# Side-chain changes in a minibinder against a phage HTH regulator

The target is a helix-turn-helix (HTH) transcriptional regulator from an unclassified Caudoviricetes phage.

Target sequence: MQMMVRKAGKGGSLVNRNRSVDERLGARLRELRKARKITLIQTAETLDISYQMVQKYEKGANRMAVSTLIDICKMLNCDPREFLDEHLMND

Starting binder, 66 residues in three helices: ESRMLRIFREALGTEGPDEMAQVVADAKDDIEMLEASGAQSPKDMAEFKKILEQWKARLARLLAAQ

Computed backbone of the complex, before any changes:
Amino acid sequence: MQMMVRKAGKGGSLVNRNRSVDERLGARLRELRKARKITLIQTAETLDISYQMVQKYEKGANRMAVSTLIDICKMLNCDPREFLDEHLMND
Amino acid sequence: ESRMLRIFREALGTEGPDEMAQVVADAKDDIEMLEASGAQSPKDMAEFKKILEQWKARLARLLAAQ
Repeated sequence: MQMMVRKAGKGGSLVNRNRSVDERLGARLRELRKARKITLIQTAETLDISYQMVQKYEKGANRMAVSTLIDICKMLNCDPREFLDEHLMND
Repeated sequence: ESRMLRIFREALGTEGPDEMAQVVADAKDDIEMLEASGAQSPKDMAEFKKILEQWKARLARLLAAQ
């Protein structure tokens, strides 16, 4: 596969290099949570974590353990694949 | 005091102005969503709004200290 060479090369300069996987997962959580009208307070209560910890997850400042991701998917009643879109897996 | 009010009040101890600014911004969104849902009593909604004003006041003090 020569795609890695091109991603590291000239084409990669236009890709948003400031967004880590953690940041993209956090943005995804925020998007899905808001679409379901779930507040940060409700999320903190459901996951049994502080308000600030939910904020950190949504900002990508803290890494999500797989167990945390599963708990989030249960709260959202969503398929984990809605979080793990193909582009996150390739980047 | 409900569990949600306790969680909200505990966030008031957030450190630093950047973290506090994020807390205030997110709390405004949360309160708007809670109010629109109609699920909270008027008394509890008033308490959520009072806590938000406390957070705004803390943020103002933190920014003034910079």

The site centers on the target's Leu40, Ile41 and Tyr51, a hydrophobic patch bordered by polar and charged residues. Below, residues belong to the binder unless marked as the target's. All structures and outcomes are computed predictions, not measurements. Each variant is built on and compared with the baseline, the best design so far.

## 1. Glu19Asp and Ala27Gly

What does shortening two helix 2 side chains do?

Result: The variant outperforms the start in silico and becomes the baseline. Asp19 grazes target Lys59, whereas Glu19 has no steady partner. Gly27 keeps the backbone hydrogen bond to target Tyr51, and Asp26 adds another. Removing the methyl may let that ring approach, though either change could be responsible.

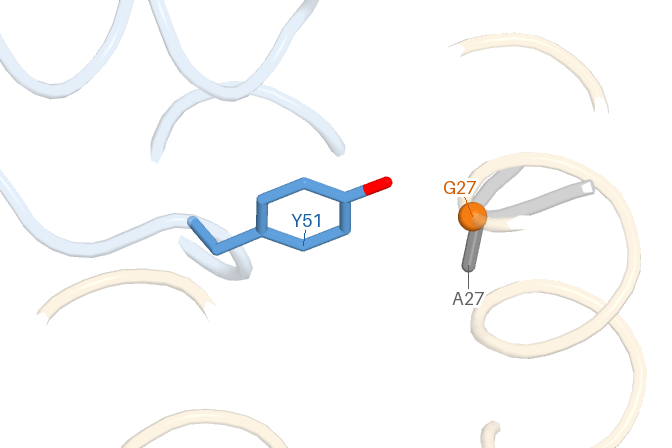
Ala27Gly beside target Tyr51, with the old side chain gray, the new orange and the target blue. Throughout, dashed lines are the polar contacts of just the one model drawn; the text follows the consensus of the predictions, so the two can differ.

## 2. Ile7Trp and Leu34Asn

How do an indole and an amide fare in place of aliphatic side chains?

Result: They underperform by a wide margin in silico. Trp7 keeps target Ala44 but trades the target's Glu45 and Tyr51 for Asp48, Ile49 and Ser50. Asn34 only brushes target Thr39, where leucine packs. Met4 and Ala11 also lose contacts, suggesting that the indole displaces helix 1.

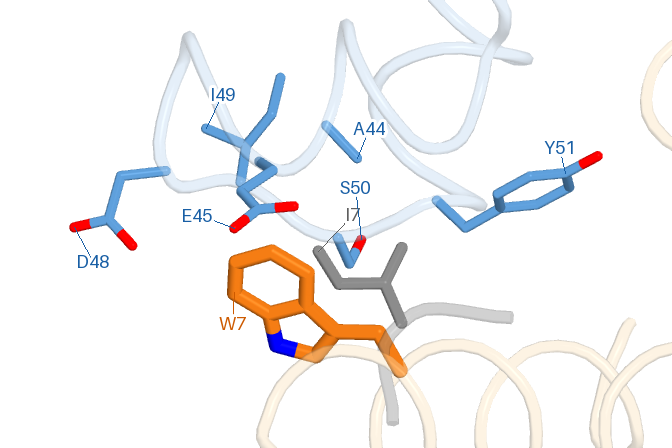
Ile7Trp, with the old binder overlaid on the new pose, near target Ala44, Glu45 and Asp48 through Tyr51.

## 3. Asp26Tyr and Phe48Tyr

Does tyrosine suit these positions?

Result: This pair underperforms in silico. Tyr26 spreads across more of the target but replaces the salt bridge to target Arg30 with a hydrogen bond. Tyr48 rests on target Ile41, as phenylalanine does. The lost charge pairing may outweigh the added packing.

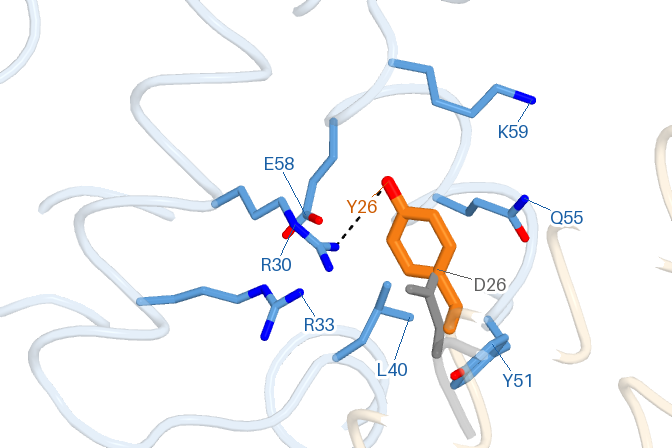
Asp26Tyr among target Arg30, Leu40, Tyr51 and Gln55.

## 4. Gly27Trp and Trp55Tyr

What if position 27 grows while position 55 shrinks?

Result: In silico, the variant underperforms heavily. Trp27 lies against target Tyr51, but the backbone bonds from positions 26 and 27 to that residue disappear, as does its contact with position 55. Asp30 gains a hydrogen bond to it while losing packing against target Ile41. Crowding is a plausible cause.

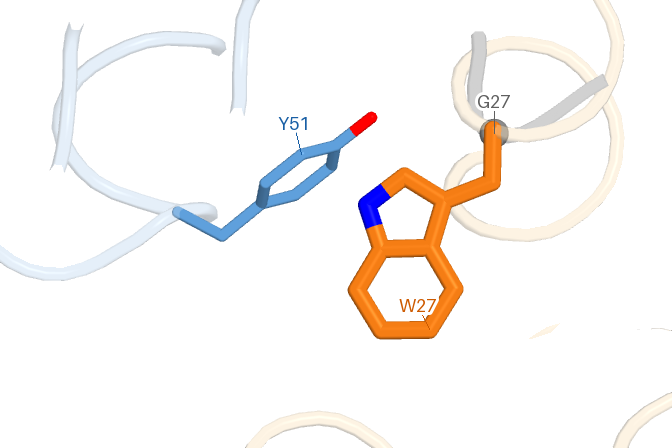
Gly27Trp beside target Tyr51.

## 5. Arg3Lys and Asp30Ile

What follows from swapping one base for another and making an acid hydrophobic?

Result: The design greatly underperforms in silico, with no reliable bound arrangement. In the baseline, Arg3 pairs with target Asp48, and Asp30 hydrogen-bonds to the backbone of target Leu40 and Ile41. Isoleucine's side chain cannot make those bonds, which may explain the drop.

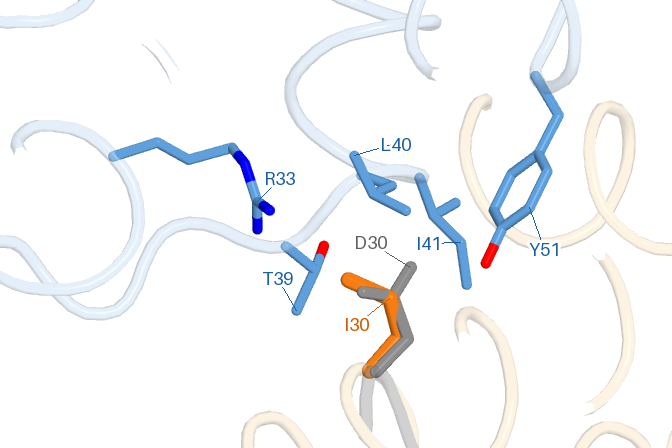
Asp30Ile, overlaid on the baseline pose, near target Thr39, Leu40 and Ile41.

## 6. Ile7His and Phe48Trp

How does the interface respond to these rings?

Result: The variant underperforms sharply in silico. His7 bonds to the backbone of target Ile49 but leaves target Glu45 and Tyr51, while Trp48 still meets target Ile41. The polar contact seems a poor exchange for isoleucine's packing.

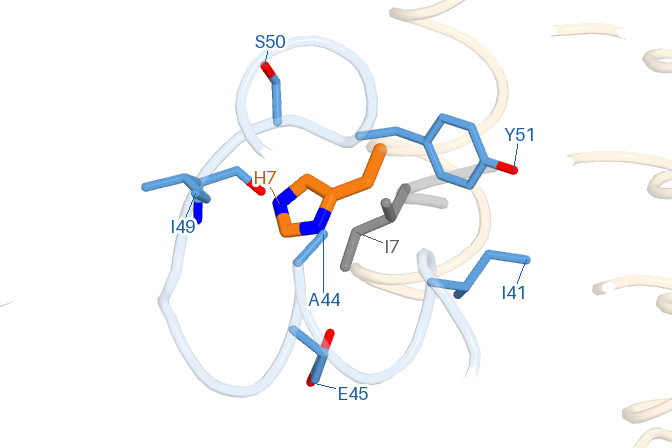
Ile7His near target Ala44, Glu45, Ile49, Ser50 and Tyr51.

## 7. Arg3Tyr and Asp30Leu

What happens when both positions lose their charge?

Result: The pair underperforms severely in silico, and the binder cannot be placed with confidence. Tyrosine cannot reproduce the salt bridge to target Asp48, nor leucine the bonds to the target backbone. Either loss could matter.

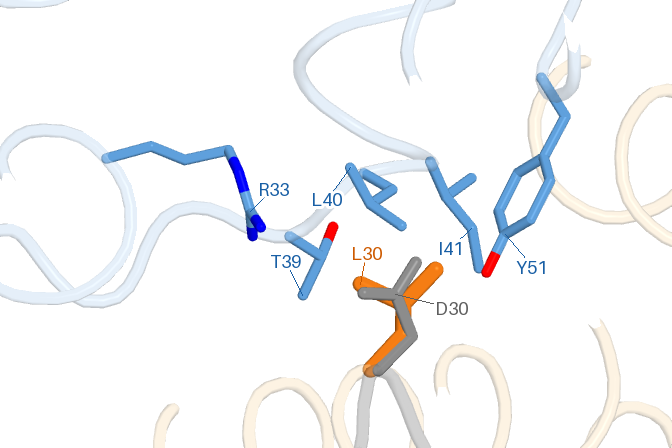
Asp30Leu, overlaid on the baseline pose, near target Thr39, Leu40 and Ile41.

## 8. Met4Asn and Glu15Leu

How does a more polar helix 1 combine with a more hydrophobic loop?

Result: The combination underperforms by far in silico. Met4 spans target Ile41, Gln42 and Glu45, whereas Asn4 reaches only the first. Leu15 gives up glutamate's hydrogen bond to target Gln52. Reduced packing at position 4 probably contributes.

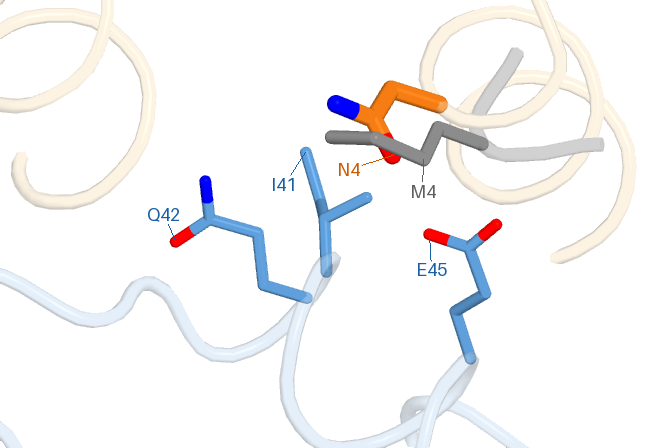
Met4Asn beside target Ile41, Gln42 and Glu45.

## 9. Gly27Trp and Asp30Asn

What do added bulk and a neutral amide do in helix 2?

Result: They strongly underperform in silico, leaving the binding mode uncertain. Asparagine resembles aspartate in shape but lacks the charge that likely suits the backbone NH groups of target Leu40 and Ile41. Trp27 may add crowding.

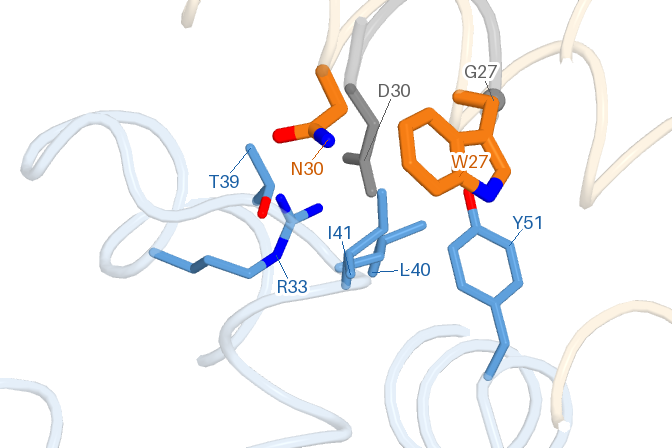
Asp30Asn and Gly27Trp, overlaid on the baseline pose, near target Leu40, Ile41 and Tyr51.

## 10. Glu10Gly and Asp29Glu

What comes of removing one acid and lengthening another?

Result: The variant roughly matches the baseline in silico and is not kept. Glu29 forms salt bridges with target Arg30 and Lys34, which Asp29 only skims, and Gly10 grazes target Gln52. Target Tyr51 loses its Asp26 backbone bond and Trp55 packing, perhaps offsetting the gains.

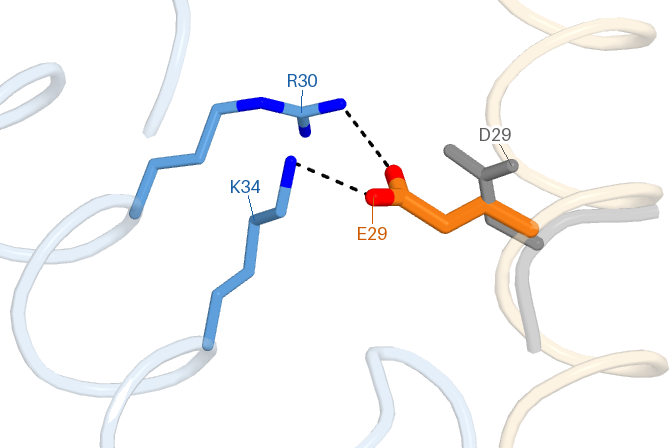
Asp29Glu beside target Arg30 and Lys34.

## 11. Ala11Leu and Thr14Asn

How do these changes around the end of helix 1 fare?

Result: They underperform in silico. Leu11 lies against target Tyr51 and Gln52 but lacks alanine's backbone bond to the latter. Asn14 loses threonine's hydrogen bond to that same glutamine. Added packing apparently fails to compensate.

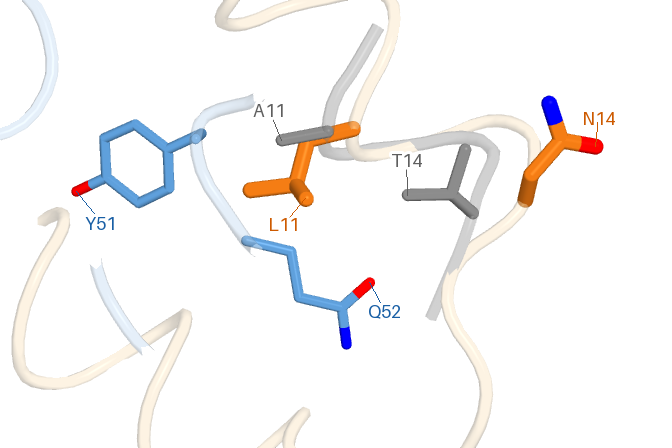
Ala11Leu and Thr14Asn beside target Tyr51 and Gln52.

## 12. Arg3Lys and Gly27Trp

How do these previously seen changes behave together?

Result: Together they underperform in silico. Lys3 contacts target Glu45 without arginine's salt bridge to target Asp48. Trp27 keeps the backbone bond to target Tyr51, but Ala11 leaves that ring, and Asp30 and Phe48 stop packing against target Ile41. A bound arrangement survives, pointing to the Asp30 replacements as the larger problem in variants 5 and 9.

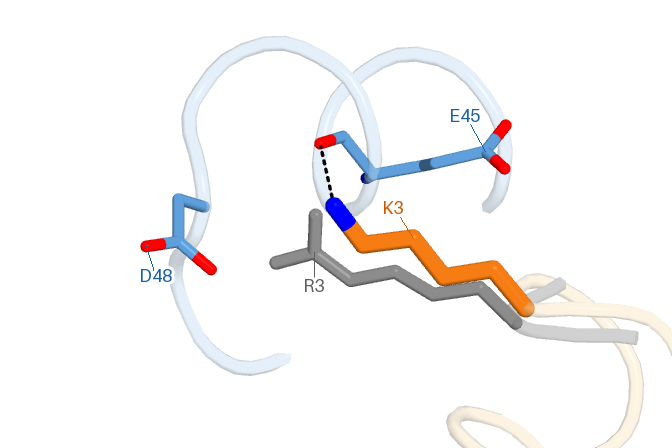
Arg3Lys beside target Glu45 and Asp48.

## 13. Glu15Lys and Leu34Met

What do a reversed loop charge and an unbranched hydrophobic side chain do?

Result: This design outperforms the baseline in silico and replaces it. Met34 meets target Ile41 instead of target Thr39, while Phe48 leaves that isoleucine. Lys15 and Ala11 lose hydrogen bonds to target Gln52, but Thr14 now packs against it, and Val23 and Asp26 settle against target Tyr51. Flexible methionine may improve the fit, although neither change is tested alone.

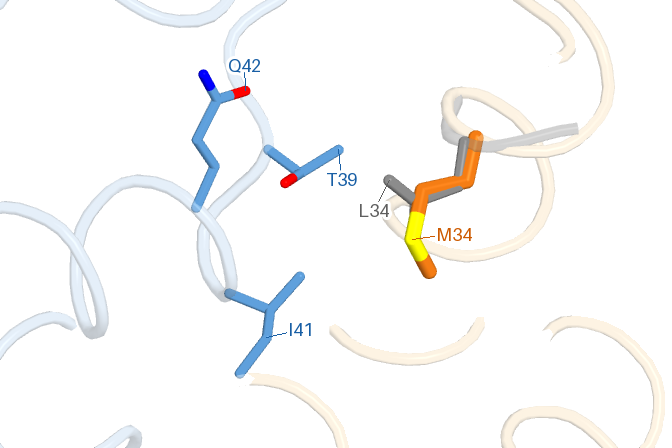
Leu34Met near target Thr39, Ile41 and Gln42.

## 14. Asp26Leu and Asp30Gly

What happens without these two carboxylates?

Result: The variant underperforms the new baseline by a large margin in silico, and no dependable complex emerges. Leucine cannot form a salt bridge with target Arg30, and glycine has no side chain to bond to the target backbone. Both losses probably count.

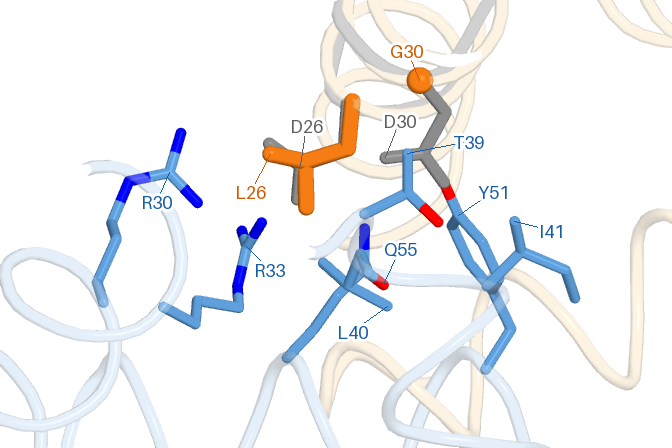
Asp26Leu and Asp30Gly, overlaid on the baseline pose, near target Arg30, Leu40, Ile41 and Gln55.

## 15. Ile7Lys and Ala11Asn

Do polar side chains suit this face of helix 1?

Result: In silico, they underperform. Lys7 retains much of isoleucine's packing and bonds to the backbone of target Ile49, but loses target Tyr51, which Asn11 still touches. The salt bridge from Asp19 to target Lys59 also goes. Less hydrophobic cover for the tyrosine may be the cost.

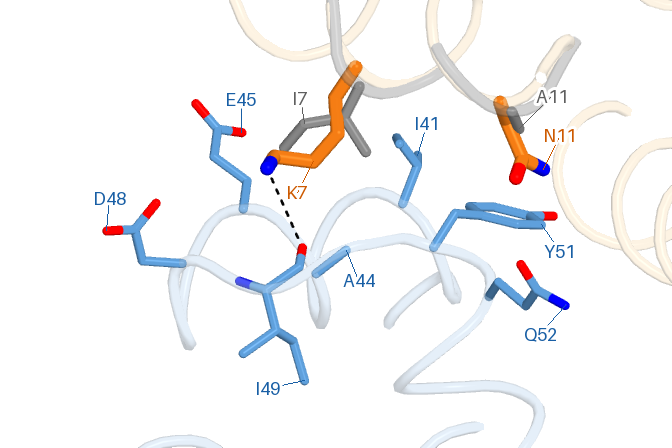
Ile7Lys and Ala11Asn near target Ile41, Ala44, Glu45, Ile49 and Tyr51.

## 16. Asp26His and Asp30Lys

How do histidine and lysine compare with the aspartates?

Result: They underperform drastically in silico, with no trustworthy placement of the binder. Histidine offers target Arg30 no negative charge, and lysine's ammonium cannot accept hydrogen bonds from the target backbone, so both polar anchors are probably lost.

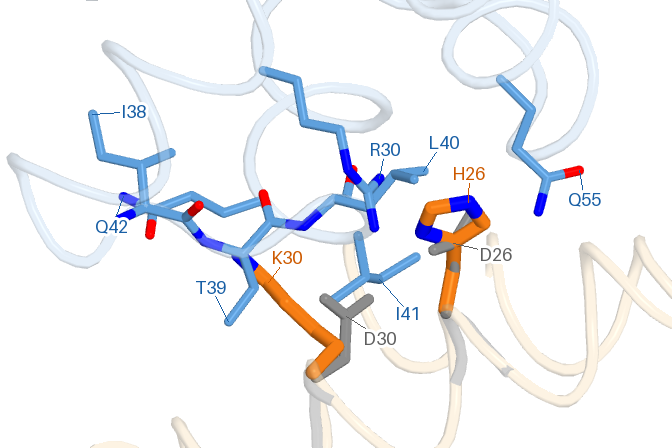
Asp26His and Asp30Lys, overlaid on the baseline pose, near target Arg30, Leu40, Ile41 and Gln55.

## The final design and the target's preferences

Variant 13 is the best overall. Carrying Glu15Lys, Glu19Asp, Ala27Gly and Leu34Met, it far outperforms the start in silico and has a confidently predicted interface.

Final sequence: ESRMLRIFREALGTKGPDDMAQVVADGKDDIEMMEASGAQSPKDMAEFKKILEQWKARLARLLAAQ

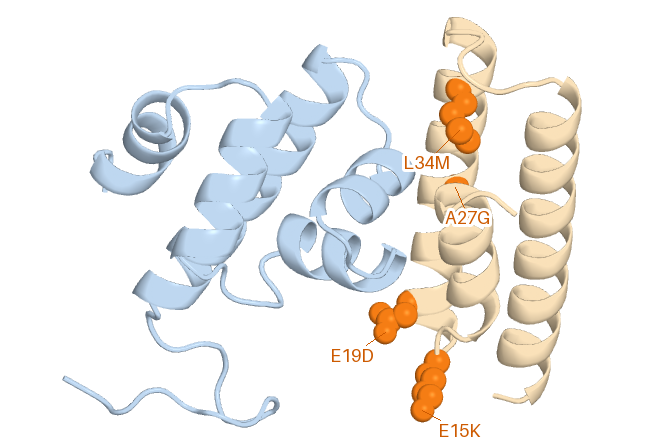
The final complex, with the target pale blue, the binder pale orange and side chains that differ from the start as orange spheres.

Because changes come in pairs, preferences at single positions are inferences. The predictions most clearly favor Asp30, bonded to the backbone of target Leu40 and Ile41, supported by Asp26 facing target Arg30 and Gln55. Around target Ile41 and Tyr51, they favor hydrophobic Met4, Ile7 and Met34 with small Ala11 and Gly27, while Phe8 and Trp55 supply aromatic packing. At the rim, Arg3, Thr14 and Asp19 provide polar partners for target Asp48, Gln52 and Lys59, respectively.

The predictions disfavor replacing Asp26 or Asp30, adding bulk at 11 or 27, placing a short polar side chain at 4, and substitutions at 7 that give up contact with target Tyr51.